# Mutational analysis of a nanobody against a DUF72 protein

The target was a DUF72 domain-containing protein, of which the sequence used here may represent a single domain. The binding site combined a largely polar helical surface with adjoining loops and a strand residue.

Target sequence: RYAARLGSVEINTSFYRPHLPTTYARWACSVPTYFRFAVKLPRTITHELRLEGCEDALDAFLGQCQHLGDRLGCLLVQLPPSLAHDASRDRCFFEYLRQRHAGHVAVEPRHASWQAAQSMLMDLCI

Starting nanobody (VHH): DVQLVESGGGLVQPGGSLRLSCAASGDTSGIIRMGWYRQAPGKQRELVATILRSGSPRYADSVKGRFTISRDNAKNTVYLQMNSLRPEDTAVYYCNAAAPRLYGPGIQYWGQGTLVTVSS

All structures and binding effects described here were computed, not measured. Residues are numbered sequentially along each chain, without an antibody numbering scheme.

In the starting model, the nanobody's CDR1 and CDR2 loops lay against the target helix bearing Glu95, Arg98, Gln99 and Arg100. CDR3 reached target Arg36 and the loop backbone at Leu72, Ala102 and Gly103. Each mutant was made from, and compared with, the best design so far, termed the current lead.

## 1. Y103R

Y103R, in CDR3, was predicted to leave binding about unchanged. Tyrosine and arginine both rested against target Arg36, although arginine brought a like charge close to it. The aromatic ring therefore seemed dispensable, and the starting design remained the current lead.

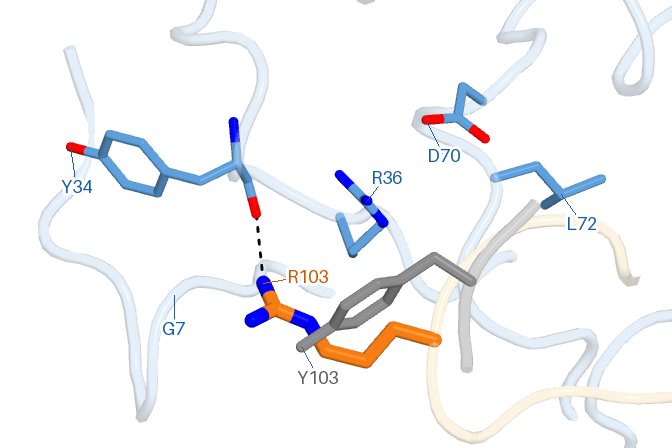
Y103R is shown near target Arg36, Asp70 and Leu72, with the old side chain gray, the new one orange and target residues blue. These views use one predicted model apiece and draw its polar contacts as dashes; some don't hold up in repeat predictions, and the text doesn't count them.

## 2. R58I

The CDR2 mutant R58I was predicted to bind worse and was discarded. Arg58 had lain against target Gln99 and Arg100, whereas isoleucine reached only Gln99. The longer side chain's packing apparently outweighed any repulsion from Arg100.

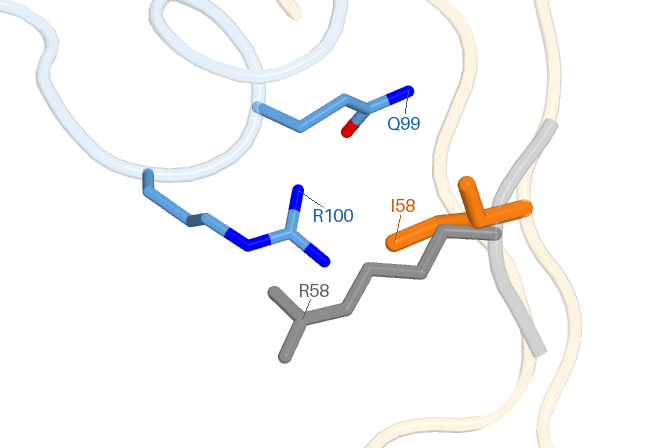
R58I is shown beside target Gln99 and Arg100.

## 3. R33Y

R33Y, in CDR1, was predicted to destabilize the complex severely and was rejected. Arg33 had hydrogen-bonded to the backbone of target Arg98 and Gln99 while packing against Gln99. The mutant could not be placed reliably, so its contacts were unknown. Tyrosine probably could not replace a flexible side chain able to donate hydrogen bonds to neighboring carbonyls.

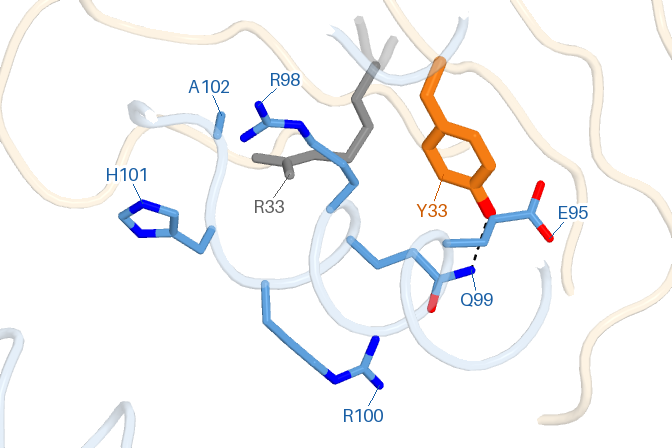
R33Y is shown with target residues including Arg98 and Gln99.

## 4. R33Q and S54Y

Combining R33Q in CDR1 with S54Y in CDR2 gave a mutant predicted to bind worse. Gln33 still touched target Gln99 but lacked arginine's bonds to the backbone, and binder Thr50 lost its hydrogen bond to Gln99. Tyr54 exchanged serine's bond to target Glu95 for a backbone hydrogen bond to Arg91 and contact with Asp123. Either mutation could have been responsible, and neither was kept.

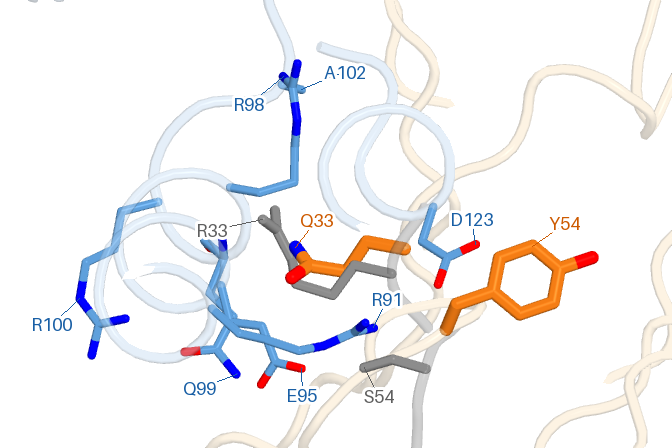
R33Q and S54Y appear with target Arg91, Glu95, Arg98, Gln99 and Asp123.

## 5. G106E

With G106E in CDR3, the nanobody was predicted to bind about as well as before. Gly106 had only grazed target Ala102 and Gly103, whereas glutamate packed against Ala102 and hydrogen-bonded to its backbone. At target Glu95, binder Ser56 gained packing but Ser54 lost its hydrogen bond. These changes may have offset one another, and the current lead stood.

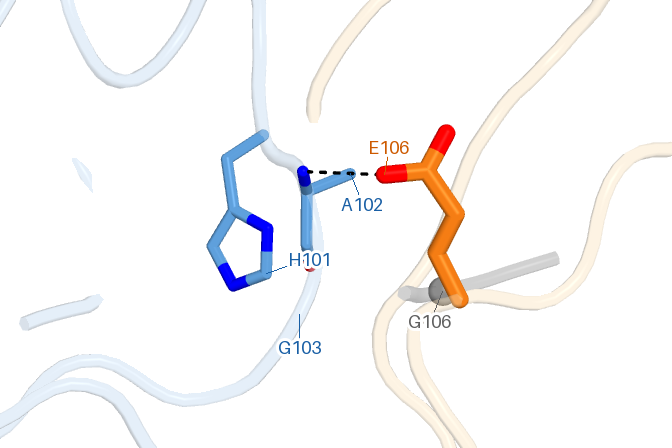
G106E is shown beside target His101, Ala102 and Gly103.

## 6. T50Y and Y103N

The mutant carrying T50Y in CDR2 and Y103N in CDR3 was predicted to bind far worse and was dropped. Thr50 had hydrogen-bonded to target Gln99, and Tyr103 had leaned on target Arg36. No dependable binding geometry emerged for the mutant. Crowding by Tyr50 was plausible, but a cost from Asn103 could not be excluded.

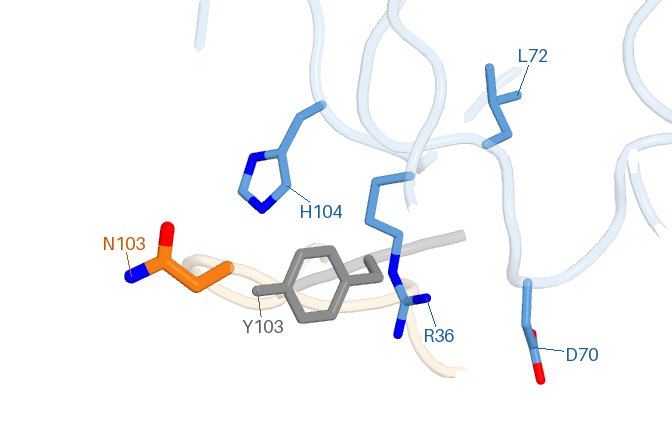
Y103N is overlaid on the earlier design's pose, near target Arg36, Asp70 and Leu72.

## 7. R53K

R53K, in CDR2, was predicted to be essentially neutral and was not adopted. Arg53 had made only marginal contact with target Cys125, and lysine found no lasting partner, although binder Ser56 gained packing against target Glu95. Position 53 seemed to contribute little in this background.

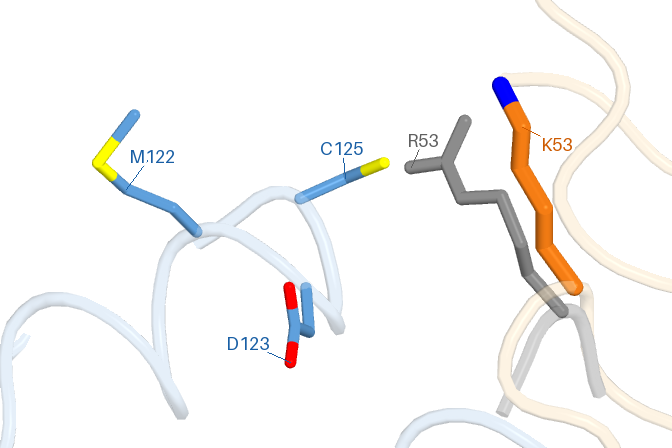
R53K appears near target Met122, Asp123 and Cys125.

## 8. L52S and R58Y

Together, the CDR2 mutations L52S and R58Y were predicted to destabilize the complex greatly, and both were discarded. Leu52 had covered target Glu95, Arg98 and Gln99, while Arg58 had met Gln99 and Arg100. The mutant's placement was uncertain. Leucine can pack against the aliphatic stems of polar residues, a role serine would probably fill poorly, but losing Arg58 may also have mattered.

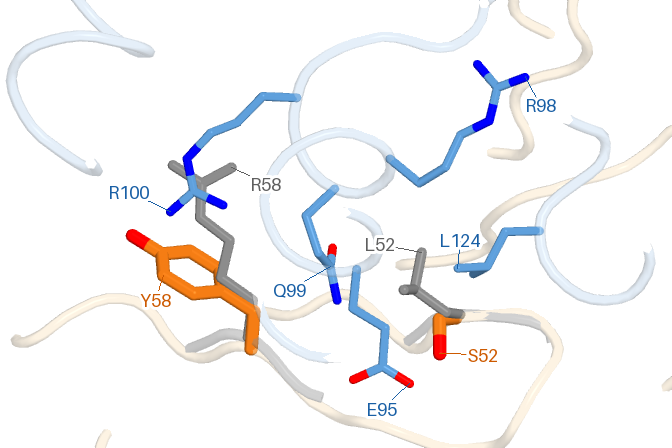
L52S and R58Y are overlaid on the earlier design's pose, beside target Glu95, Arg98, Gln99 and Arg100.

## 9. S54T

The CDR2 mutant S54T was predicted to bind better and became the current lead. Threonine preserved serine's hydrogen bond to target Glu95 and added packing against Asp123 and Leu124, while binder Ser56 also settled against Glu95. The extra methyl group apparently filled nearby space without displacing the hydroxyl.

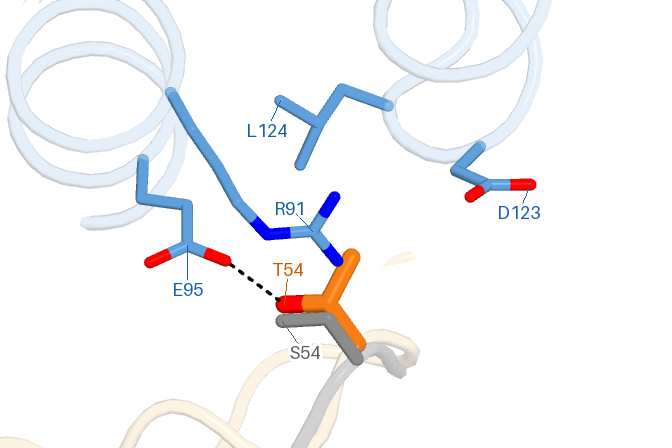
S54T is shown among target Arg91, Glu95, Asp123 and Leu124.

## 10. I32P and T54V

I32P in CDR1, paired with T54V in CDR2, was predicted to destabilize the complex, so neither was retained. Pro32 kept isoleucine's contacts with target Arg98 and Cys125 but lost Ala102. Valine, lacking a hydroxyl, touched target Glu95 and Asp123 but gave up the Glu95 hydrogen bond and the Leu124 contact.

In CDR3, Pro100 gained packing against target Arg98 and Cys125, but the contact with target Arg36 and the backbone bonds to target Leu72 and Gly103 disappeared. The cost could not be assigned to either mutation alone.

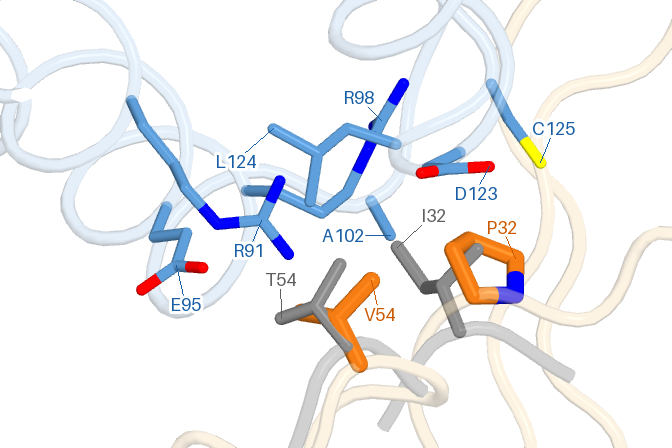
I32P and T54V appear with target Glu95, Arg98, Ala102, Asp123, Leu124 and Cys125.

## 11. P100W and G104R

The CDR3 double mutant P100W and G104R was predicted to bind worse and was set aside. Where proline had only skimmed the surface, Trp100 packed against target His104 and Cys125. Binder Arg104, however, lost glycine's backbone bond to target Leu72 and formed no persistent contact. The loop also lost its packing against target Arg36 and its bond to target Gly103, suggesting that one or both larger residues disturbed its fit.

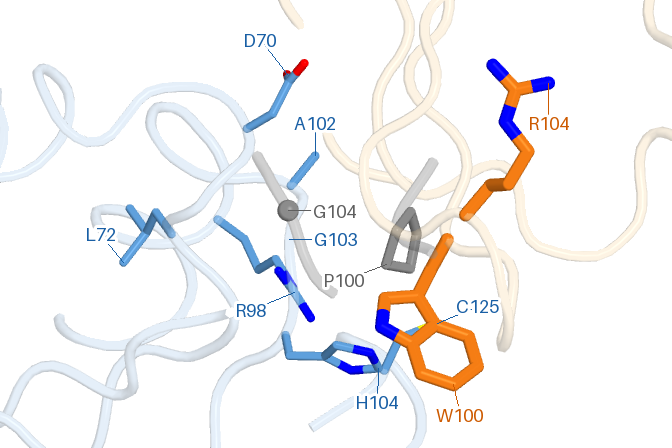
P100W and G104R are shown near target Leu72, Gly103, His104 and Cys125.

## 12. R33K and L52Y

With R33K in CDR1 and L52Y in CDR2, the nanobody was predicted to bind much worse, leaving the current lead unchanged. Both original residues had engaged target Arg98 and Gln99, and the mutant yielded no trustworthy model of the complex. Lysine may have failed to reproduce arginine's hydrogen-bond geometry, tyrosine may have been too bulky, or both.

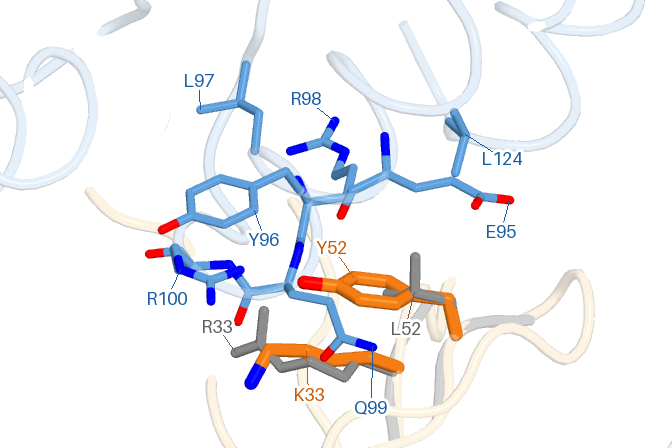
R33K and L52Y are overlaid on the earlier design's pose, near target Glu95, Arg98 and Gln99.

## 13. S56N and L102P

S56N in CDR2 and L102P in CDR3 were jointly predicted to stabilize the complex, and both entered the current lead. Asn56 retained serine's interactions with target Glu95 and its backbone bond to Gln99, while adding a side-chain hydrogen bond to Gln99. Binder residue 102 stayed peripheral, brushing target His104 and, as proline, Gly73 as well. An amide bridging Glu95 and Gln99 offered one explanation, although proline may also have stiffened CDR3.

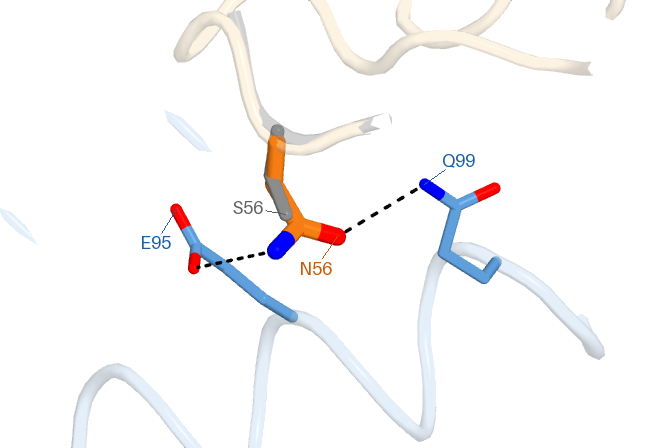
S56N is shown with target Glu95 and Gln99.

## 14. A99V and Q108N

Adding A99V and Q108N in CDR3 produced a mutant predicted to bind better, which became the current lead. Binder residue 99 only grazed target Ala102 before and after, and residue 108 had no consistent target partner in either form.

Elsewhere, binder Ile32 traded target Ala102 for Leu124, and Tyr103 replaced its packing against target Arg36 with a backbone hydrogen bond. Binder Arg101 lost a salt bridge to target Asp70 and approached the like-charged Arg36. These mixed, indirect changes did not clearly explain the gain.

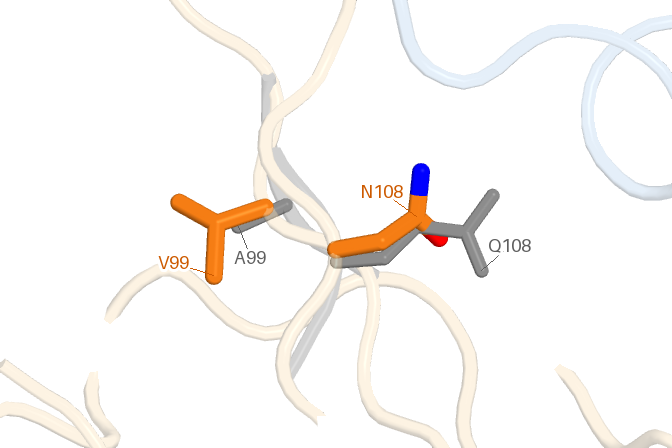
A99V and Q108N are shown with no target residue close enough to be drawn.

## 15. T54S and N56S

Restoring two CDR2 serines through T54S and N56S was predicted to destabilize the complex, and the mutant was rejected. Both serines hydrogen-bonded to target Glu95, but position 54 lost its packing against Asp123 and Leu124, and position 56 lost its Glu95 packing and side-chain bond to Gln99. Binder Ile32 also left target Leu124, and Tyr103 lost its bond to target Arg36. The pair thus appeared to contribute more than hydrogen bonds to Glu95.

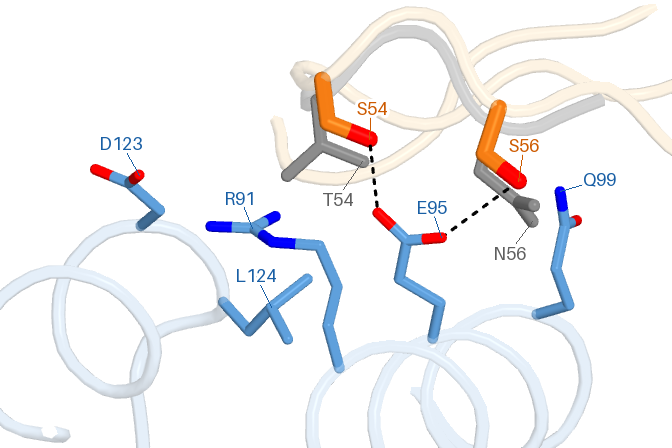
T54S and N56S appear with target Glu95, Gln99, Asp123 and Leu124.

## The final design and the target's preferences

The best design was mutant 14, which carried S54T, S56N, A99V, L102P and Q108N. It was predicted to bind far better than the starting nanobody, and its interface was modelled with confidence.

Final sequence: DVQLVESGGGLVQPGGSLRLSCAASGDTSGIIRMGWYRQAPGKQRELVATILRTGNPRYADSVKGRFTISRDNAKNTVYLQMNSLRPEDTAVYYCNAAVPRPYGPGINYWGQGTLVTVSS

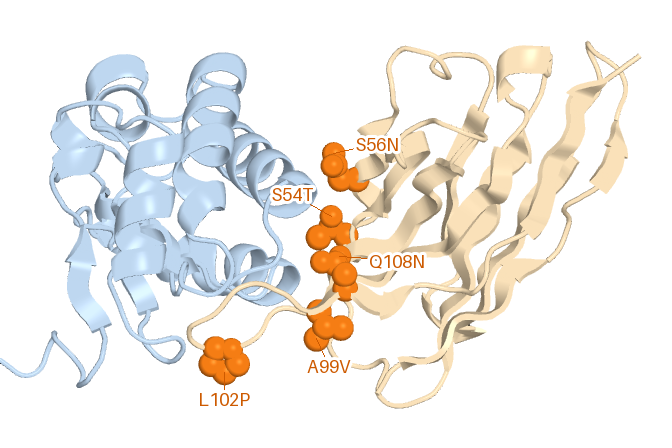
The final complex is shown with the target pale blue, the binder pale orange and side chains that differ from the start as orange spheres.

The predictions favored a binder anchored around target Glu95, Arg98 and Gln99. Binder Arg33 supplied hydrogen bonds to the target backbone, Thr50 a compact polar partner for Gln99, Leu52 aliphatic packing, and Arg58 the reach to meet Gln99 and Arg100. Threonine was preferred at position 54, where it both bonded to Glu95 and packed against Asp123 and Leu124. Asparagine at 56, introduced alongside Pro102, bridged Glu95 and Gln99.

Around this core, the hydrophobic binder residue Ile32 met target Leu124 and Cys125, and binder Gly104 formed backbone bonds with target Gly73 and His104. Val99 and Asn108 in CDR3 were favored as a pair, for unclear reasons.

The predictions argued against replacing Arg33, or shortening Arg58 merely to remove a like charge. They also disfavored tyrosine at 50, 52 or 54, serine at 52, valine at 54, proline at 32 and bulky residues at 100 and 104, although each of these was tested only alongside another mutation.